# Designing a minibinder against a DUF306 domain-containing protein

The target is a DUF306 domain-containing protein from Gammaproteobacteria.

Target sequence: MRGLLLLAAIGAALTGCAGDSVKLKQDHSYVVEWIGERPLMDYAHLTVTLGADGRAYGNGGCNHWFAPYTVDGDSLSFGKIGSTRKLCAEALMEQEHRFFQALQGVQRWDISPIEQTRFWPAEGKPIRLWLEEG

Starting binder: DRPLSQEVVDELLRRMEEGLSDVPNPEIARIIERIREKGGRITVQEMQDYLSDIEGLAMRRYPDRAEEFHAFFDRLLAIVYAQ

Predicted complex (target, then binder):
């Protein structure tokens, strides 16, 4: 006969959380569209997956890449970027290097008004990504 | 894109078998078997792709050993590129 207050509080909290599906997803692949002010070159496929185990990984266009990462609220950071070291076309490897440098500079994330995921450096333009449809 | 020789492929396989003996992974094993089956017909490009995939799997599974894997696979790639 005395549980009505608890039910109201639980209901309000659940409603707030369930209404926003646009969040940074773990164990899902994101496809990179922009690295700062530059779009990707044609046919390049660069990806980011944020593993639930605290390890990020993906494709840098030429090589596989990996890094520890942390996320806390809107804060996002990557540790030292490691990668495989095969050789590809010079332009692709130059873009890959810029991508790795951009990842190392990331400090926060947000979602744009068109629901694009953005990874922001301290200054400058973000990495822009879309959740890969699978 | 030039084929490697059977001698080079055999050397790479021997080094991988010894250096990755403590990295059990079914996907790595499957790639190594694919290399064994193709043998000396594997091209430089194909071999660097195989080695990159194996390194990526190893590094993702054992991130605390990344510098070890870098050094190991850099030596294998140097053999491939010296051809």
């Amino acid at each position: 006969m005395r549980g009505l207050l608890l039910l109201a509080a639980i209901g309000a909290a659940l409603t707030g959380c369930a209404g926003d599906s646009v969040k940074l997803k773990q164990d899902h692949s994101y496809v990179v569209e922009w690295i700062g002010e530059r779009p990707l070159m044609d046919y390049a496929h660069l990806t980011v997956t944020l593993g639930a185990d605290g390890r990020a990984y993906g494709n840098g266009g030429c090589n596989h890449w990996f890094a520890p990462y942390t996320v806390d609220g809107d804060s996002l950071s990557f540790g030292k970027i490691g990668s495989t070291r095969k050789l590809c076309a010079e332009a692709l490897m130059e873009q890959e290097h810029r991508f790795f440098q951009a990842l190392q500079g990331v400090q926060r994330w947000d979602i744009s008004p068109i629901e694009q995921t953005r990874f922001w450096p301290a200054e400058g333009k973000p990495i822009r990504l879309w959740l890969e449809e699978g | 894109d030039r084929p490697l020789s059977q001698e080079v492929v055999d050397e790479l396989l021997r080094r991988m078998e010894e250096g990755l003996s403590d990295v059990p992974n079914p996907e790595i094993a499957r790639i190594i078997e694919r290399i064994r089956e193709k043998g000396g017909r594997i091209t430089v490009q194909e071999m660097q792709d195989y080695l990159s995939d194996i390194e990526g799997l190893a590094m993702r599974r054992y991130p605390d050993r990344a510098e070890e894997f870098h050094a190991f696979f850099d030596r294998l790639l140097a053999i491939v590129y010296a051809q």

All structures and effects described here are predictions from a structural model, and none has been verified by experiment.

## Step 1: p.Gln48Lys

Gln48, in the binder's third helix, packs against target Lys86 and hydrogen-bonds to the backbone of target Leu87. Within the binder, the p.Gln48Lys change is predicted to decrease affinity for the target.

The model cannot place this variant with confidence, so we have no new contacts to read. A likely explanation is that lysine gives up the amide's hydrogen-bonding geometry while bringing a positive charge next to Lys86. The starting design remains the best design so far.

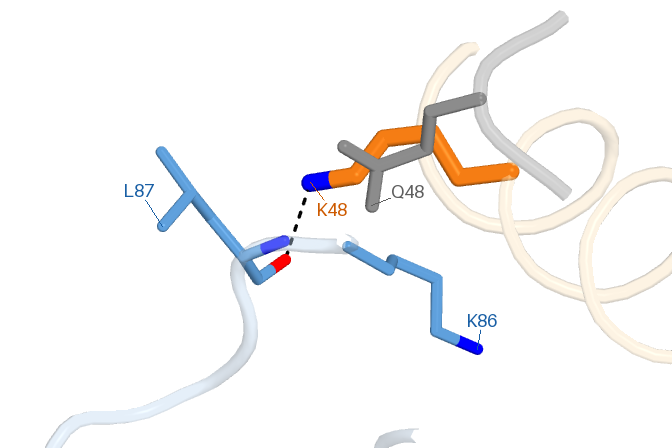
Substitution p.Gln48Lys near target Lys86 and Leu87, with the old side chain in gray, the new one in orange and target residues in blue. Dashes in these pictures mark polar contacts in a single prediction; the text goes by what most predictions agree on, which may be fewer bonds.

## Step 2: p.Asp53Ser

Binder Asp53, further along helix 3, hydrogen-bonds to His64 on a target strand. With p.Asp53Ser, the binder is expected to hold the target more loosely.

No reliable pose emerges. Serine can form hydrogen bonds, but it is shorter and uncharged, and probably cannot meet the histidine as the carboxylate does. We keep aspartate.

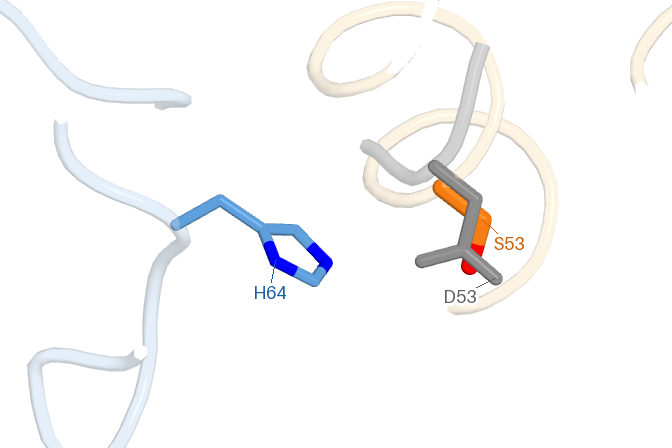
Substitution p.Asp53Ser beside target His64.

## Step 3: p.Tyr81Val

Tyr81, in binder helix 4, rests on target Leu87 and hydrogen-bonds to its backbone. Consider p.Tyr81Val: it leaves predicted binding about the same.

Valine loses the hydrogen bond and only grazes Leu87. The tyrosine's contacts therefore seem to contribute little, a reminder that a visible interaction need not be an important one. With nothing gained, Tyr81 stays.

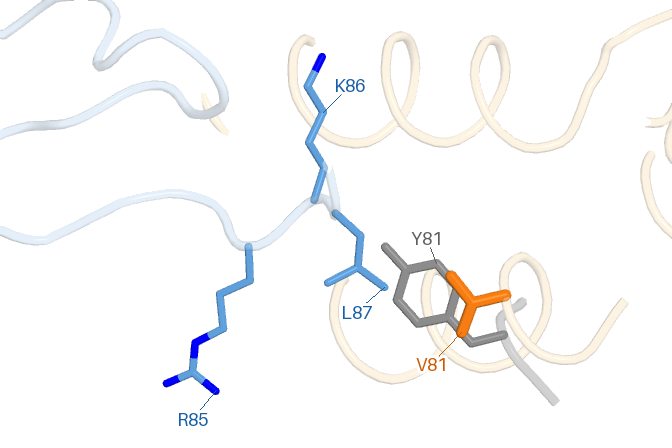
Substitution p.Tyr81Val with target Arg85, Lys86 and Leu87.

## Step 4: p.Glu55Asp

Binder Glu55, in helix 3, packs against Thr84 in a target loop. The p.Glu55Asp change decreases the binder's computed affinity.

The variant's placement is uncertain. Since the charge is preserved, the loss may come from removing a methylene group that helps cover Thr84, or from aspartate's weaker preference for helices. Glutamate is retained.

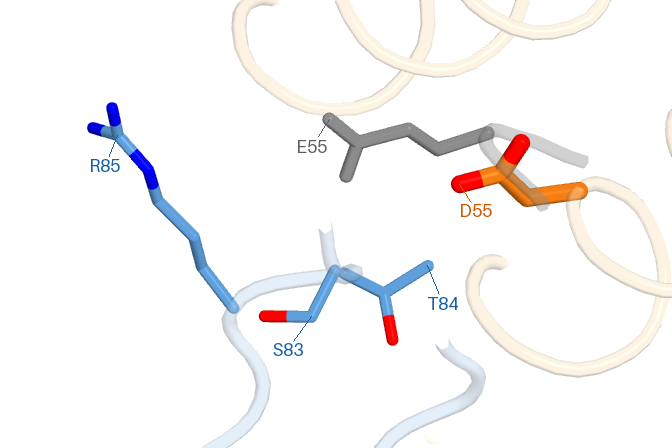
Substitution p.Glu55Asp near target Ser83, Thr84 and Arg85.

## Step 5: p.Glu67Arg

Glu67, in binder helix 4, has no consistent contact with the target. With p.Glu67Arg, the binder is predicted to bind more loosely.

The model finds no convincing pose, and direct contacts do not explain the result. Reversing a charge could disturb the binder's own helices or make the approach to the target's basic residues less favorable. Glu67 stays.

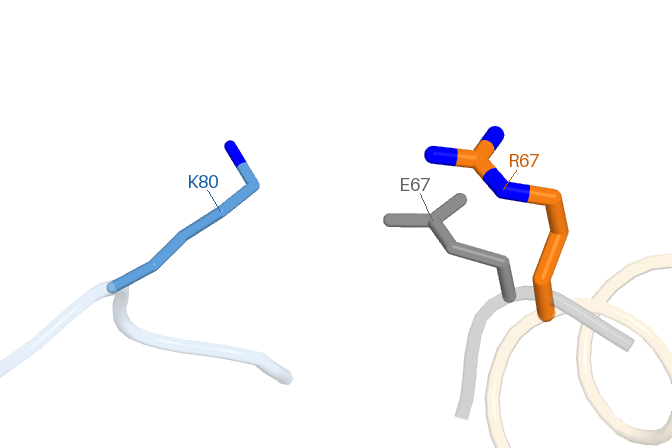
Substitution p.Glu67Arg shown with target Lys80.

## Step 6: p.Asp74Ile

Asp74, in binder helix 4, forms a salt bridge with target Arg85. What does p.Asp74Ile do? It hurts predicted binding.

This variant has no well-defined position on the target. Isoleucine offers neither a charge nor a hydrogen-bond acceptor, so the arginine presumably loses a partner that hydrocarbon cannot replace. We keep Asp74.

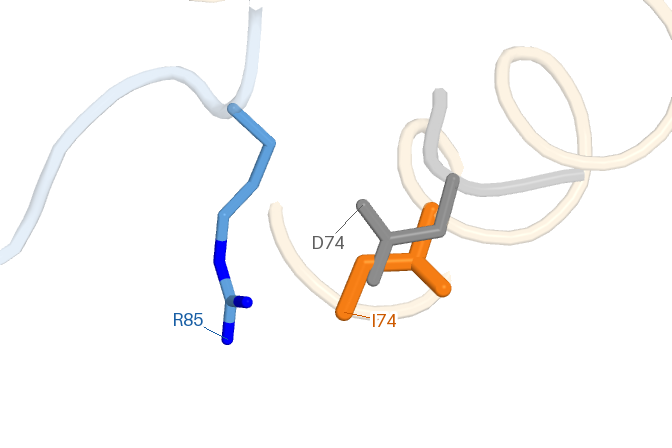
Substitution p.Asp74Ile beside target Arg85.

## Step 7: p.Asp53Glu

We return to binder Asp53 and its hydrogen bond with target His64. The p.Asp53Glu change is expected to lower affinity for the target.

Again the pose is unresolved. Glutamate keeps the carboxylate but carries it further from the helix. Read alongside serine, this suggests that the site needs both the right group and the right reach, and aspartate stays.

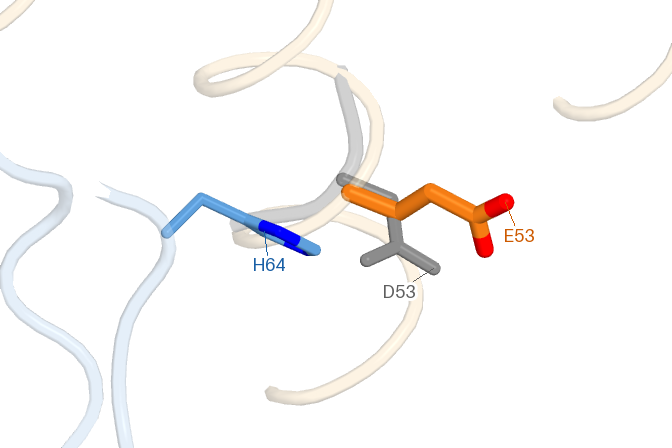
Substitution p.Asp53Glu beside target His64.

## Step 8: p.Pro63Ala

Pro63, in the binder loop between helices 3 and 4, packs against target Arg55. With p.Pro63Ala, the modelled binding is about as tight as that of the best design so far.

Alanine packs against the same arginine, although binder Arg60 loses its contact with target Phe66. A small nonpolar side chain appears sufficient at position 63, and that Arg60 contact seems dispensable. The substitution is not carried forward.

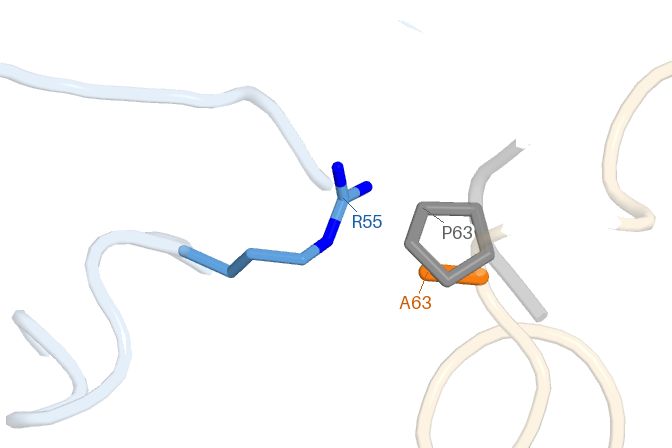
Substitution p.Pro63Ala beside target Arg55.

## Step 9: p.His70Gln

His70, in binder helix 4, packs against target Arg85. Now take p.His70Gln: it helps predicted binding greatly.

Glutamine keeps the packing and adds hydrogen bonds to Arg85 and to the backbone of target Ser83. Its flexible side chain ends in an amide that can donate and accept at once, which probably suits this loop better than a rigid ring does. This variant becomes the best design so far.

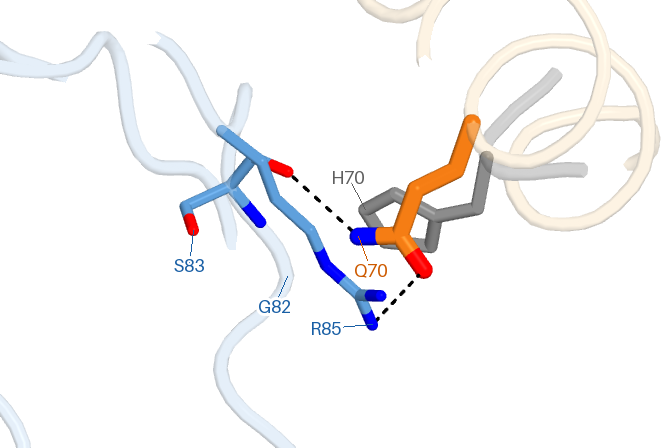
Substitution p.His70Gln with target Gly82, Ser83 and Arg85.

## Step 10: p.Glu55Phe

In the design carrying Gln70, binder Glu55 still packs against target Thr84. The p.Glu55Phe change sharply decreases predicted affinity.

The model gives no trustworthy arrangement of the complex. A bulky ring may fit poorly against this polar loop, and it also removes a negative charge from a basic neighborhood. Glu55 is kept.

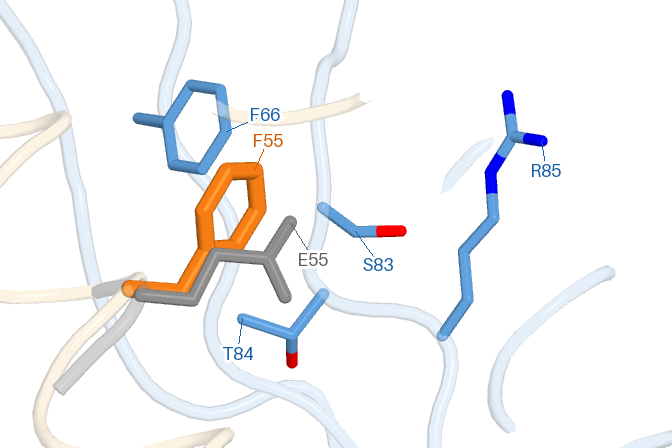
Substitution p.Glu55Phe near target Phe66, Ser83, Thr84 and Arg85.

## Step 11: p.Ala66Phe

Binder Ala66, in helix 4, makes only glancing contact with target Phe66 (the shared number is a coincidence). With p.Ala66Phe, the binder is expected to bind more tightly.

The new ring packs against target Gly82 and Ser83. Glycine has no side chain, so it leaves backbone accessible to a flat aromatic group, and the gain probably comes from covering surface that alanine cannot reach. The best design so far now carries Phe66 and Gln70.

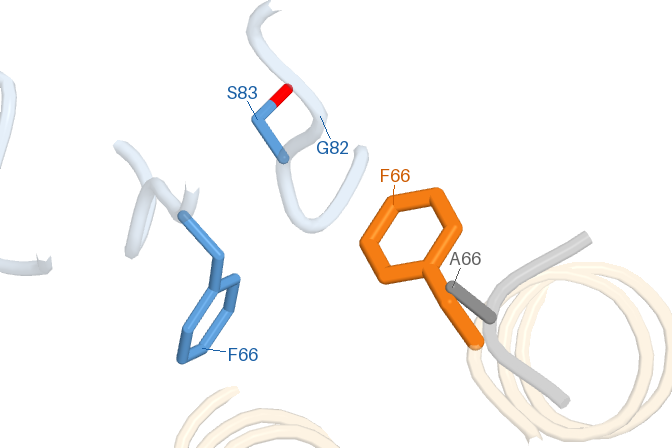
Substitution p.Ala66Phe with target Phe66, Gly82 and Ser83.

## Step 12: p.Gln70Arg

Binder Gln70 hydrogen-bonds to the backbone of target Ser83, and both packs against and hydrogen-bonds to target Arg85. Consider p.Gln70Arg: it hurts modelled binding badly.

Arginine preserves the backbone bond and the packing, and binder Leu77 gains a contact with Arg85. However, the hydrogen bond to Arg85 is gone, and like charges now sit close together. That trade likely outweighs the extra packing. Of histidine, glutamine and arginine, only glutamine hydrogen-bonds to Arg85, and we keep it.

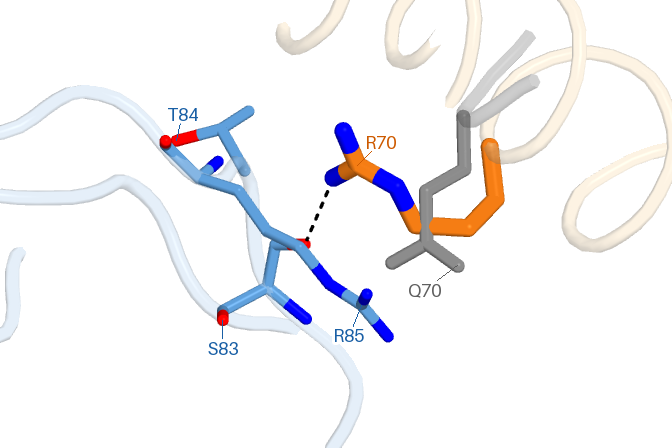
Substitution p.Gln70Arg with target Ser83, Thr84 and Arg85.

## Step 13: p.Glu55Arg

We come back to binder Glu55, which lies against target Thr84. The p.Glu55Arg change is predicted to reduce affinity substantially.

The variant cannot be placed reliably. Repulsion from target Arg85 and Lys86 is plausible, but charge alone cannot explain this position, because aspartate also fares worse. Taken together, the shorter, aromatic and basic replacements suggest that glutamate's combination of length and charge matters. It stays.

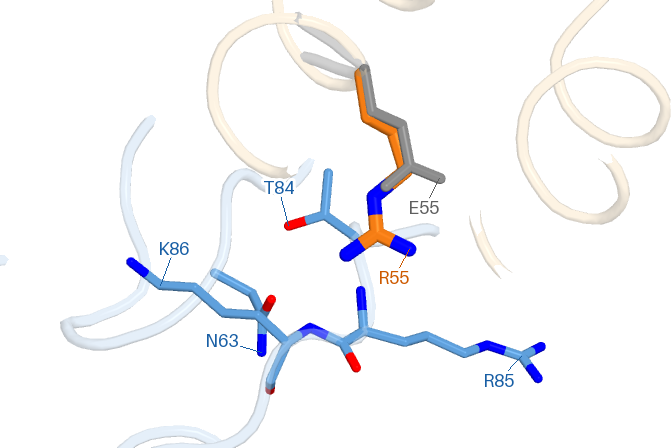
Substitution p.Glu55Arg laid onto the earlier design's pose, with target Asn63, Thr84, Arg85 and Lys86.

## Step 14: p.Gln48Phe

Binder Gln48 lies against target Lys86 and hydrogen-bonds to the Leu87 backbone. With p.Gln48Phe, the binder is computed to bind far more loosely.

No dependable pose results. Phenylalanine adds no positive charge, so repulsion cannot account for both replacements tried here. Both remove the amide, which points to its backbone hydrogen bond as the likely requirement. Gln48 is retained.

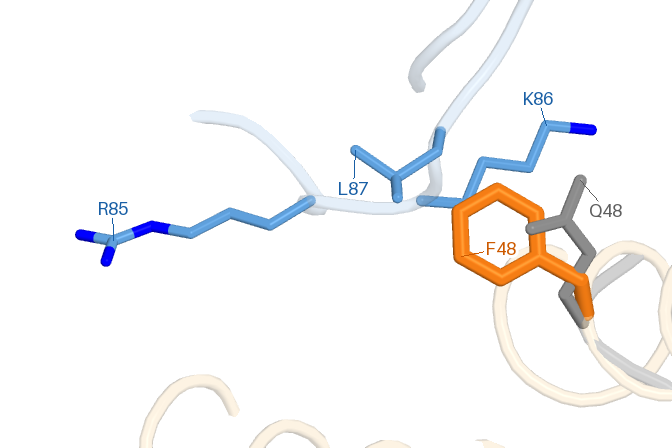
Substitution p.Gln48Phe laid onto the earlier design's pose, with target Arg85, Lys86 and Leu87.

## Step 15: p.Gly56Tyr

Gly56, in binder helix 3, lightly brushes target His64, Phe66 and Thr84. What about p.Gly56Tyr? It does major harm to predicted binding.

Tyrosine packs against target His64 and Phe66, so the new contacts alone do not explain the loss. Glycine probably lets the helix sit close to the target, and a large ring may crowd that fit. Compare step 11, where a ring apparently has room to settle. We keep Gly56.

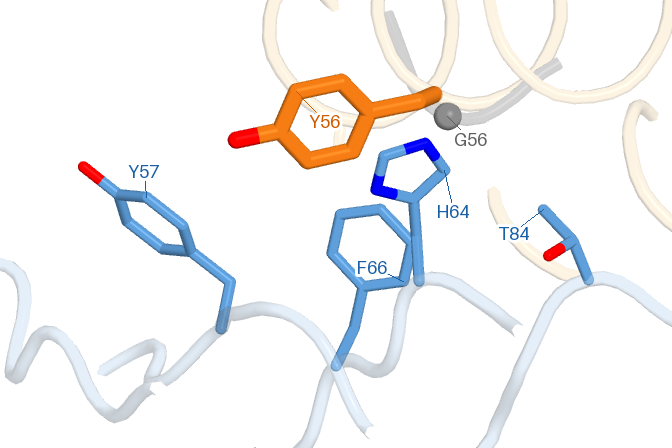
Substitution p.Gly56Tyr with target Tyr57, His64, Phe66 and Thr84.

## Step 16: p.Asp49Trp

Asp49, in binder helix 3, forms a salt bridge with target Lys86. The p.Asp49Trp change greatly decreases the expected affinity.

The model does not settle on a pose. Tryptophan removes the lysine's charged partner and introduces considerable bulk, and either effect could be responsible. Asp49 stays.

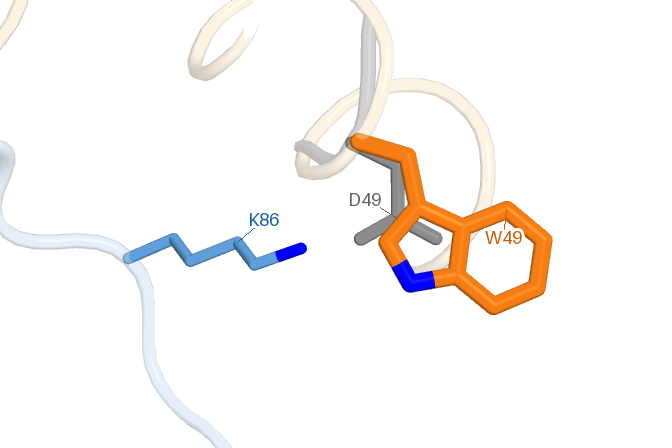
Substitution p.Asp49Trp laid onto the earlier design's pose, beside target Lys86.

## Step 17: p.Asp74Phe

Binder Asp74 still pairs with target Arg85 through a salt bridge. With p.Asp74Phe, predicted binding is much looser.

An aromatic ring can in principle stack against arginine, but this one hardly reaches Arg85. As with isoleucine, losing the salt bridge is the likely cost. Aspartate is retained.

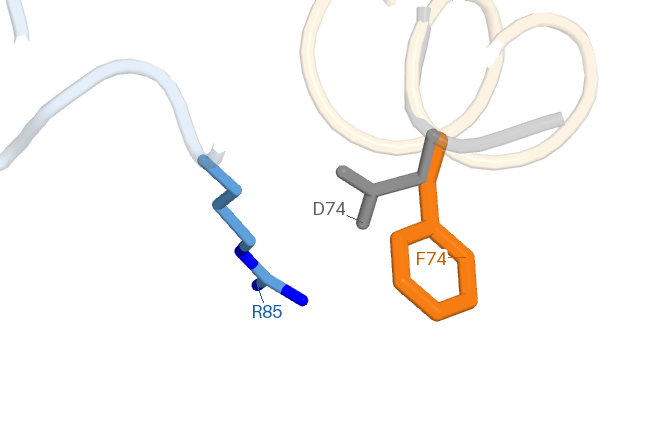
Substitution p.Asp74Phe beside target Arg85.

## The final design and what the target favors

The best design overall is p.Ala66Phe+p.His70Gln. It is predicted to bind far better than the starting design, and its interface is modelled with confidence.

Final binder: DRPLSQEVVDELLRRMEEGLSDVPNPEIARIIERIREKGGRITVQEMQDYLSDIEGLAMRRYPDRFEEFQAFFDRLLAIVYAQ

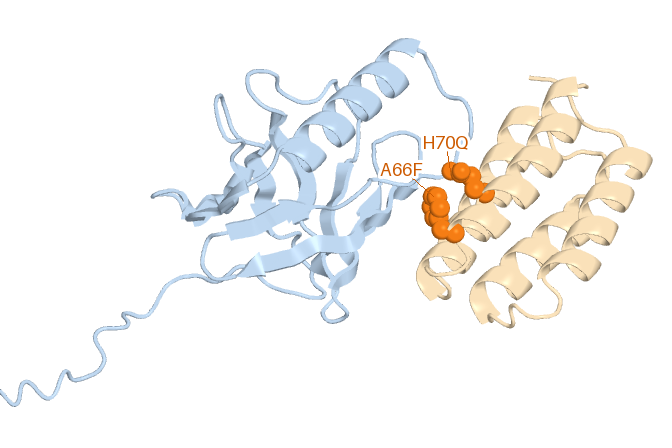
The whole final complex, with the target in pale blue, the binder in pale orange and the side chains that differ from the start as orange spheres.

The predictions favor a binder that complements the target loop from Gly82 to Leu87. Its basic residues want acidic partners: binder Asp49 for target Lys86, and binder Asp74 for target Arg85. Neutral amides serve its backbone, with binder Gln48 bonding to Leu87 and binder Gln70 bonding to Ser83 as well as to Arg85. Binder Phe66 supplies an aromatic cover for Gly82 and Ser83, while binder Glu55 offers a suitable length and charge beside Thr84.

Toward the target's strands, the predictions favor aspartate at binder position 53, facing His64, and glycine over a large ring at position 56. Other binder contacts in the final model are untested by substitution: Ser52 with target Thr84 and Lys86, Met59 with target Phe66, and Arg60 with target Tyr57 and, through a salt bridge, target Asp53. Binder positions 63 and 81 appear more tolerant, accepting alanine and valine respectively.

The predictions argue against adding positive charge near target Arg85 and Lys86, reversing the charge of binder Glu67, exchanging salt bridges or backbone hydrogen bonds at positions 48, 49 and 74 for hydrophobic bulk, and changing the length of the binder's acids at 53 and 55. Added bulk is favored only at binder position 66, where there seems to be uncovered target surface to receive it.